The binder covers a patch of Bacteroidota acylphosphatase made of a helix, the loop that follows it and the neighbouring strands, a surface that offers both side chains and exposed backbone.

The target sequence: MTDFKAYRIKVLGKVQGVFFRKHTQEKATVLGLVGTVENLKDGSVLINAEGEETALSNLLNWCYEGSPASVVSDVKHEEIKSVGYSSFSIKR

The starting binder, a nanobody: QLQLVESGGGLVQAGGSMRLSCAASGTSFRHPMGWHRQAPGKQRELVAKIAGRYIEYDDSVKGRFTISRDNTKNTVYLQMNSLKVEDTAVYYCAAPGPSWSGETYWGQGTQVTVSS

In silico complex, binder last:
């Protein structure tokens, strides 16, 4: 069985101004994940996600596809200490 | 463990065509994947990269090479047309690792030799 984990995920490419955060929130919610998604000043999208490892892996795989209007060039992640989010929200 | 195995190289006459394949195992097939090449005495250089809908080519191969991906076979292809002697190189399949540190995984390489 999978363990509860937390990932910090950075999504690179044409990923801002393309509804990426909205689609991330929708996907994460369906997967039962909690956390945040936000645009960074360097043009990337940052995701903090927590939940079952399988759900996190599914979110990572989805990030390579992204929103319909996005063009994702790379996805990086690392395991982090969980924060204890109660829902998945768009930050700012 | 991500493993990458190239095939399809060999000898071809200038102006000819060749298709390289790279089979991936041990990881998600959605990782960015690409082809690099290294000619004798030169640095290894990017040839083509594919990540979902993102496709990138080196200027020297645009219009002649096409990268594609078959997710059902976990395989990335490089179709090389209008080959030139200067395309002679060892071609490596590459996938950057997903970790923040950016480790790159390489295949064993396959020789492409273009004769005049």
């Amino acid at each position: 069985m999978t363990d509860f984990k937390a990932y910090r995920i950075k999504v690179l490419g044409k990923v801002q101004g393309v509804f990426f955060r909205k689609h991330t929130q929708e996907k994460a919610t369906v997967l039962g994940l909690v956390g945040t998604v936000e645009n960074l000043k360097d043009g990337s999208v940052l995701i903090n996600a927590e939940g079952e490892e399988t759900a996190l892996s599914n979110l990572l795989n989805w990030c390579y596809e992204g929103s319909p209007a996005s063009v994702v060039s790379d996805v990086k992640h690392e395991e982090i200490k969980s924060v204890g989010y109660s829902s998945f929200s768009i930050k700012r | 463990q991500l493993q990458l195995v190239e095939s399809g190289g060999g000898l071809v006459q200038a102006g000819g065509s060749m298709r390289l394949s790279c089979a991936a195992s041990g990881t998600s097939f959605r990782h960015p994947m690409g082809w690099h090449r290294q000619a004798p005495g030169k640095q290894r250089e990017l040839v083509a990269k594919i990540a979902g809908r993102y496709i990138e080519y080196d200027d020297s191969v645009k219009g002649r090479f096409t990268i594609s991906r078959d997710n059902t076979k976990n395989t990335v292809y490089l179709q090389m047309n209008s080959l030139k002697v200067e395309d002679t190189a060892v071609y490596y399949c590459a996938a950057p690792g997903p970790s923040w540190s950016g480790e790159t995984y390489w295949g064993q390489g396959t020789q492409v030799t273009v004769s005049s």

Numbering runs sequentially along each chain rather than by an antibody scheme. The binder's CDR1 lies against the target helix around Y64, CDR2 against the target stretch from E65 to S73, and CDR3 along the target strand carrying H77. All structures and binding effects here are computed by a model, not measured. Each variant makes swaps in the working design, the best binder so far.

Problem: Is the P96K, P98E variant a gain or a loss for binding?

Solution: A predicted gain, and both swaps are kept. In CDR3, position 96 trades a light touch on target K76 for one on D74, whose negative charge may suit lysine. E98 keeps proline's backbone pairing with target H77, while binder G97 loses its hydrogen bond to target K76. Neither swap can be credited alone.

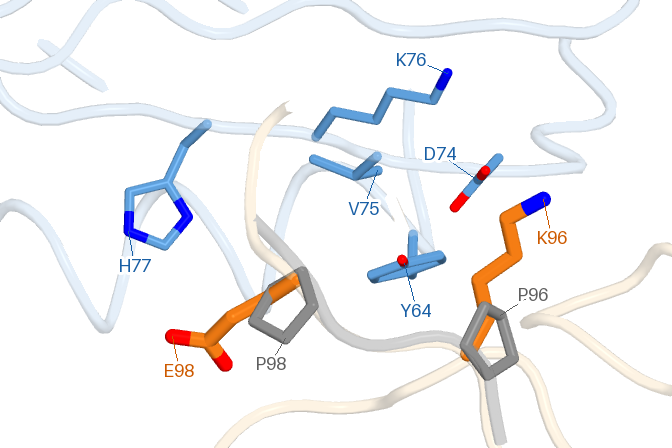
P96K and P98E near target D74, K76 and H77, with old side chains gray, new ones orange and target residues blue. Throughout, dashed lines are the polar contacts of just the one model drawn; the text counts only contacts that most of the models share.

Problem: Does the F29H, R53K variant lose affinity for the target?

Solution: No, it gains predicted affinity and becomes the working design. In CDR1, F29 has no lasting contact, whereas histidine hydrogen-bonds to target S57. In CDR2, lysine keeps arginine's hydrogen bonds to the target backbone at E65, S67, P68 and S70. Either the added bond or a better fit of lysine's compact charged tip could help.

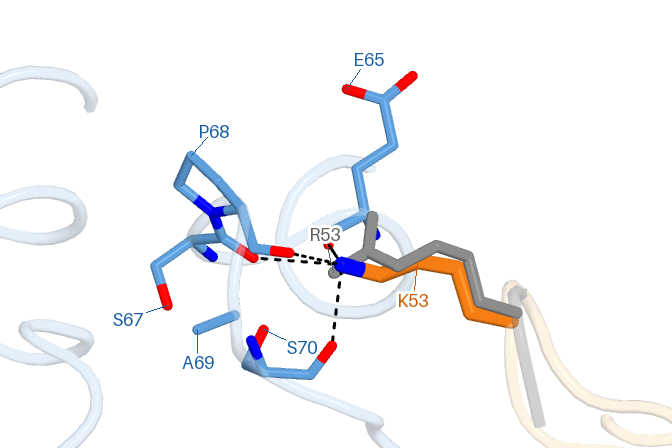
R53K beside target E65, S67, P68 and S70.

Problem: Would P32A with E98P count as affinity maturation?

Solution: No, modelled affinity erodes. P32 in CDR1 rests against target Y64 and D74; alanine offers only a backbone hydrogen bond to Y64. Binder H29 and K53 lose their bonds to target S57 and E65, respectively. Since P98 still holds target H77, the missing ring at 32 is a plausible cause.

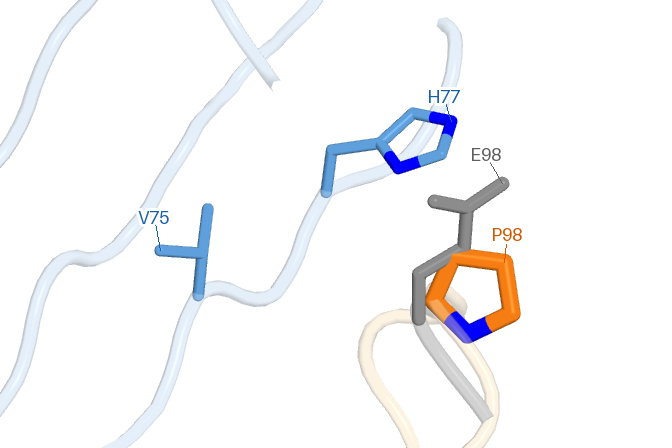
E98P beside target V75 and H77.

Problem: Does the H29L, E98P variant enhance binding?

Solution: No, predicted binding is about the same, so the working design stands. Leucine replaces the hydrogen bond to target S57 with packing against S57 and L60, perhaps an even trade. Position 98 pairs with the backbone of target H77 either way.

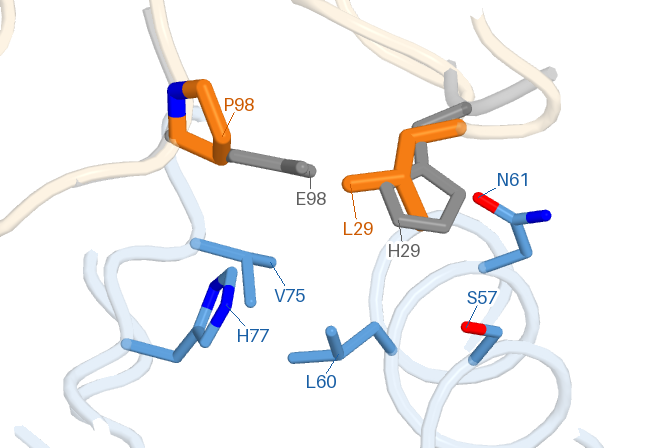
H29L and E98P with target S57, L60 and H77.

Problem: What do R30N and K53R do to complex formation?

Solution: It is predicted to be strongly disfavoured. R30 in CDR1 contacts target N61 and Y64 and forms a salt bridge with E65; the shorter asparagine retains only Y64. R53 misses target P68, and binder S28 loses its backbone bond to target N61. A looser hold on the helix probably contributes.

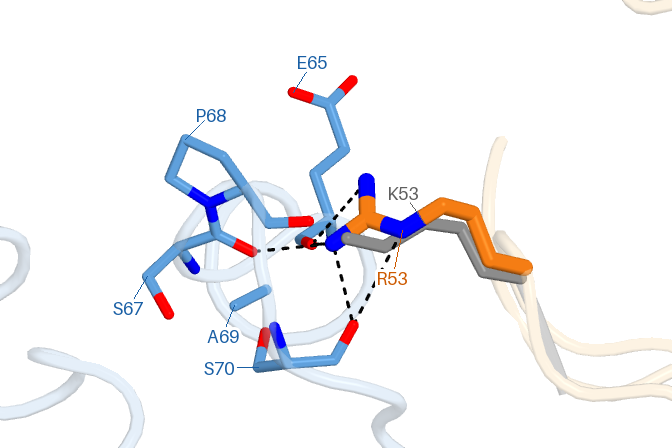
K53R near target E65, S67, P68 and S70.

Problem: Is P32K with W100E a gain or a loss for binding?

Solution: A large predicted loss, and the binder can no longer be placed reliably. W100 in CDR3 normally spans target R8, I9, K10, K76, H77 and E78, while binder P32 meets target Y64 and D74. Replacing both rings with flexible, charged chains probably removes important packing, though the new contacts are unknown.

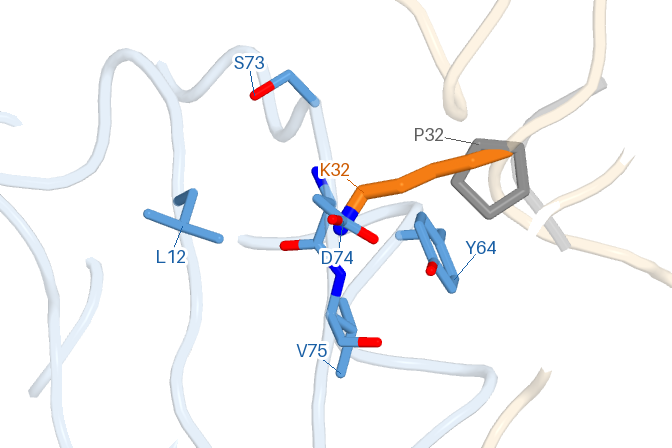
P32K laid onto the earlier design's pose, near target Y64, S73 and D74.

Problem: Does the E98P, G102S variant lose affinity?

Solution: No, predicted affinity is roughly preserved, and the working design stays. P98 maintains the backbone pairing with target H77. In CDR3, S102 only grazes target D74 and K76, where glycine has no lasting contact. Binder H29 loses its bond to target S57 without evident net cost.

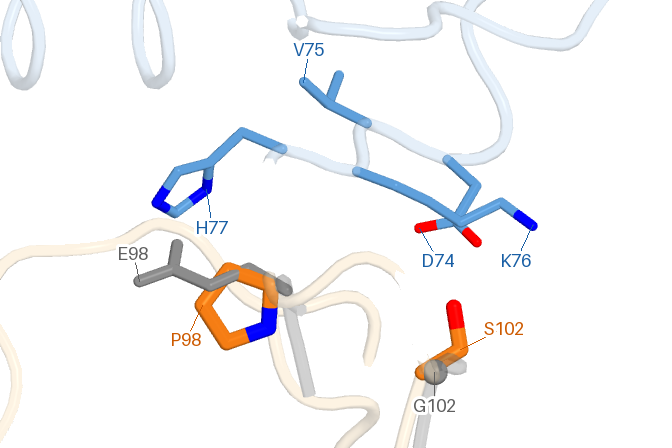
E98P and G102S along target D74 to H77.

Problem: Would H29Y with K53Y mature affinity?

Solution: No, computed affinity erodes sharply. Y29 leans on target L60 instead of bonding to S57. Y53 merely rests against target E65, giving up lysine's hydrogen bonds, and binder R30 and P32 lose packing too. A neutral aromatic ring presumably cannot replace an ammonium group among backbone carbonyls.

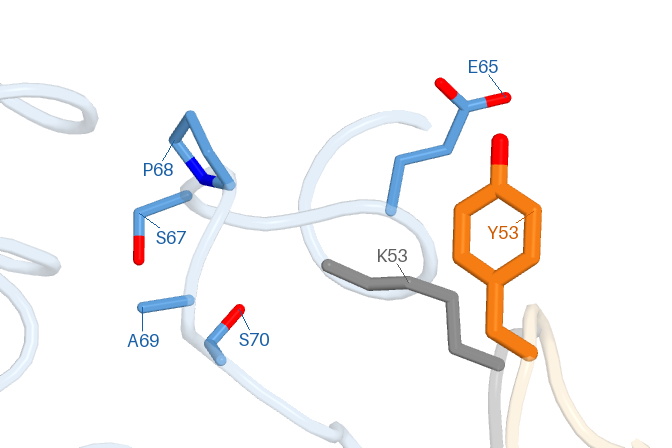
K53Y beside target E65, S67, P68 and S70.

Problem: Does the H31L, E98P variant enhance binding?

Solution: Yes, predicted binding improves, and both swaps are carried forward. In CDR1, leucine brushes target Y64, where histidine makes no consistent contact. P98 keeps the pairing with target H77, while binder H29 and W100 let go of target S57 and K76, respectively. These contacts do not explain the gain; better loop shape is one possibility.

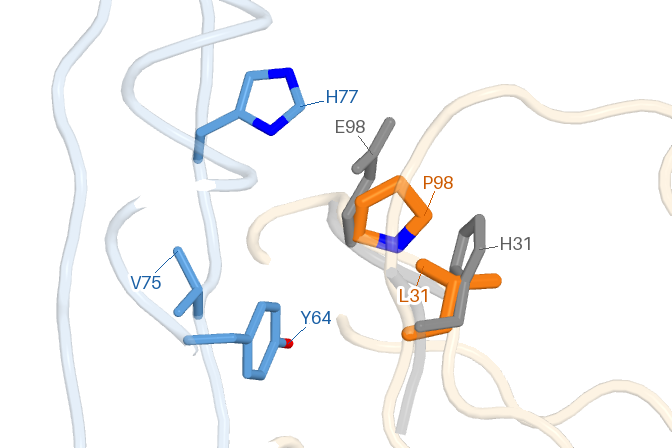
H31L and E98P with target Y64, V75 and H77.

Problem: How do L31G and G97S affect complex formation?

Solution: It is predicted to be heavily disfavoured. Position 31 still skims target Y64, and position 97 in CDR3 still has no stable partner. Elsewhere, binder S28 and R30 lose their backbone bonds to target N61, and binder W100 trades target I9 for K76. The harm looks indirect, perhaps through altered loop flexibility.

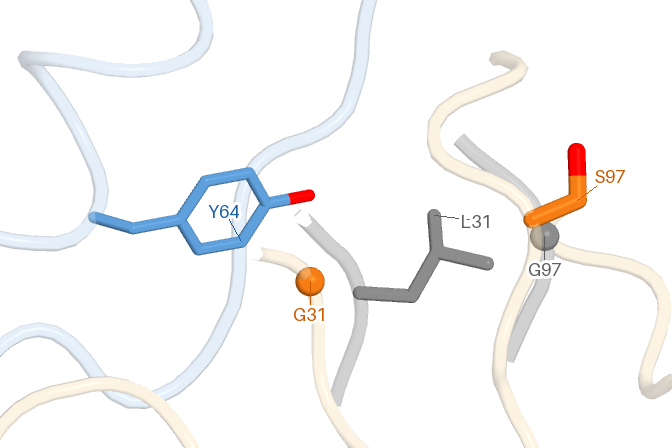
L31G and G97S with target Y64.

Problem: Is the S28R, R30S variant a gain or a loss?

Solution: A loss in predicted binding. Both CDR1 positions keep their backbone bonds to target N61, but S30 lacks arginine's packing against target N61 and Y64. An arginine at 28 apparently does not replace that contact.

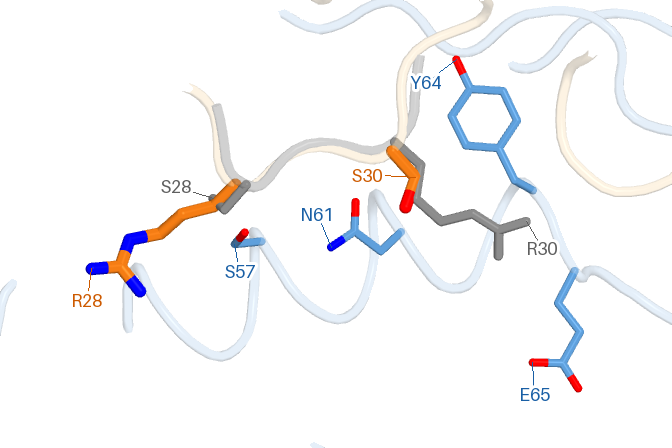
S28R and R30S near target S57, N61, Y64 and E65.

Problem: Does the S28H, P32I variant lose affinity?

Solution: Yes, much predicted affinity is lost. H28 only brushes target N61, without serine's backbone bond. I32 keeps proline's contacts with target Y64 and D74, but CDR3 shifts partners: P98 gains target L60, and W100 trades target I9 for K76. The bulkier side chains may change how the binder sits.

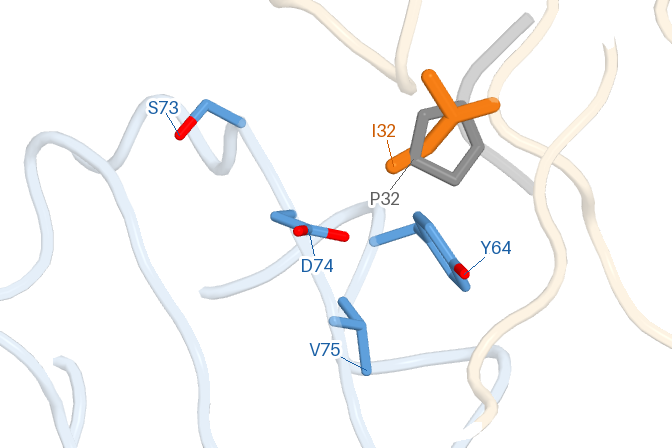
P32I beside target Y64, S73 and D74.

Problem: Would S28L with S99T be an affinity-maturing change?

Solution: No, expected affinity falls steeply. L28 loses the backbone bond to target N61 and finds no other partner. In CDR3, threonine grazes target K76 and H77 just as serine does. The lost bond may contribute, although an effect of threonine on loop shape cannot be excluded.

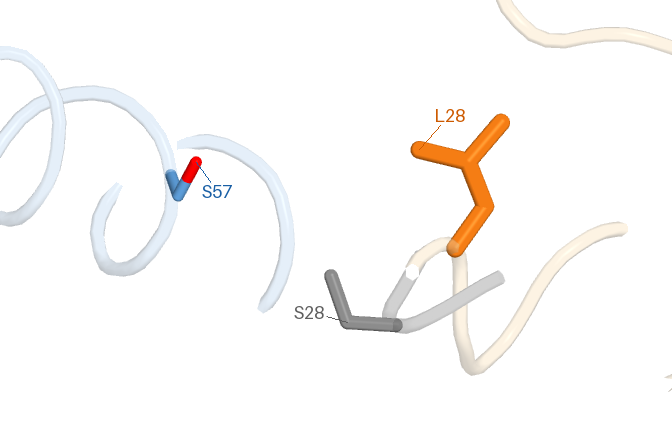
S28L with target S57.

Problem: Does the R30W, Y54W variant enhance binding?

Solution: No, it greatly reduces modelled binding. W30 keeps arginine's contacts with target N61 and Y64 and adds E65, while W54 in CDR2 covers target V71 and S73 as tyrosine does. Binder S28 loses its bond to target N61, but the contacts hardly explain so large a drop.

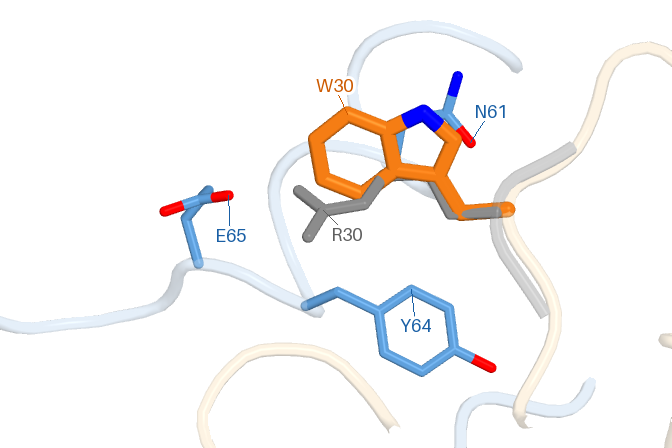
R30W beside target N61, Y64 and E65.

Problem: What happens to complex formation with L31G and P32S?

Solution: It is predicted to be far less favourable. G31, like leucine, skims target Y64, but S32 turns proline's packing against target Y64 and D74 into a faint touch on Y64. Binder S28 again loses its bond to target N61. Both swaps free the backbone, which may slacken CDR1.

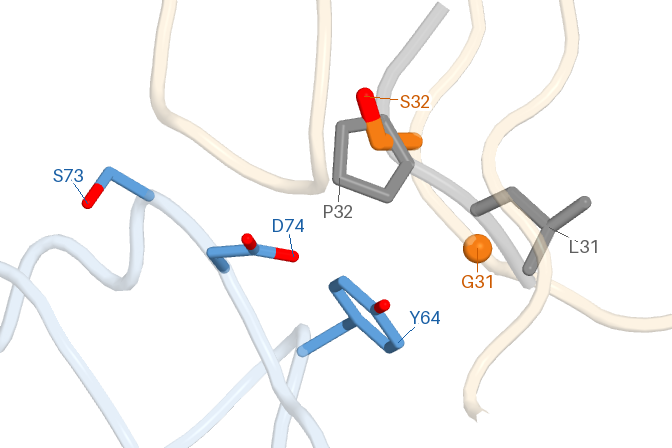
L31G and P32S near target Y64, S73 and D74.

Problem: Is the R30K, K53R variant a gain or a loss?

Solution: A large predicted loss, although both charges are conserved. K30 only grazes target N61 and Y64, without arginine's packing or backbone bond. R53 bonds to target E65, S67 and S70 but misses P68, which it does reach in the starting design. Side-chain shape seems to matter beyond charge.

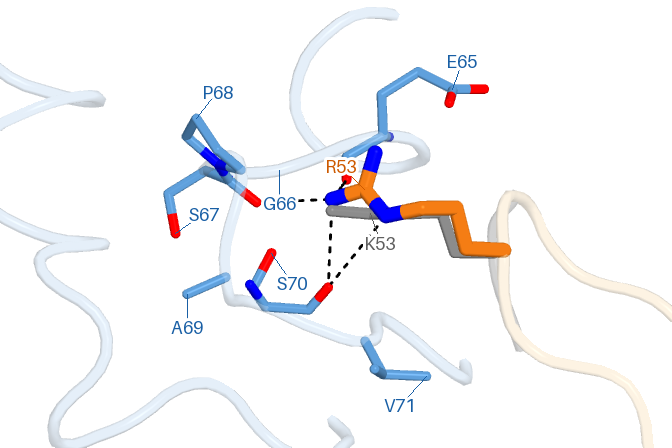
K53R along target E65 to V71.

The best design carries F29H, H31L, R53K and P96K, with proline restored at 98. It is predicted to bind far better than the start, with moderate confidence in the modelled interface.

Its sequence: QLQLVESGGGLVQAGGSMRLSCAASGTSHRLPMGWHRQAPGKQRELVAKIAGKYIEYDDSVKGRFTISRDNTKNTVYLQMNSLKVEDTAVYYCAAKGPSWSGETYWGQGTQVTVSS

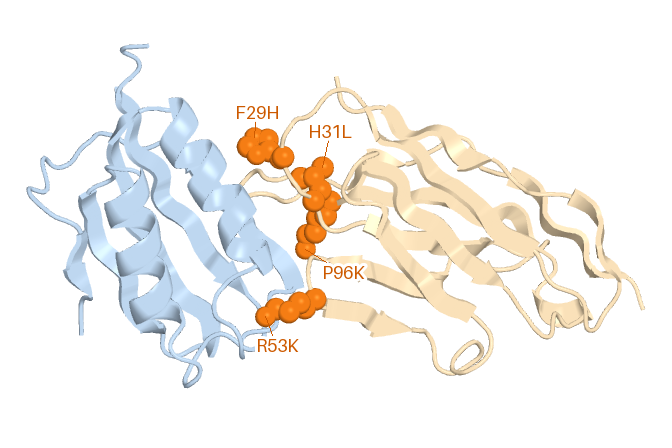
The whole final complex, with the target pale blue, the binder pale orange and side chains that differ from the start as orange spheres.

What does this target want from a binder? Since the swaps come in pairs, individual preferences are inferences. At the target helix, the predictions favour a small S28 whose backbone reaches target N61, a long R30 lying across target N61 and Y64, and a rigid P32 against target Y64 and D74, with L31 beside it.

At the target loop, they favour a positively charged donor, K53, for the exposed backbone, with binder A51 and Y54 packing around target S73. On the strands, they favour backbone pairing with target H77 from binder positions 98 and 100, and the broad ring of W100 across target R8 to K10, H77 and E78. Binder position 98 accepts proline or glutamate, and 29 and 102 also appear to allow some variation.

The predictions argue against bulky residues at 28, glycine at 31, tyrosine at 53, glutamate at 100, and replacing R30 or P32, even with a side chain of the same charge or similar contacts.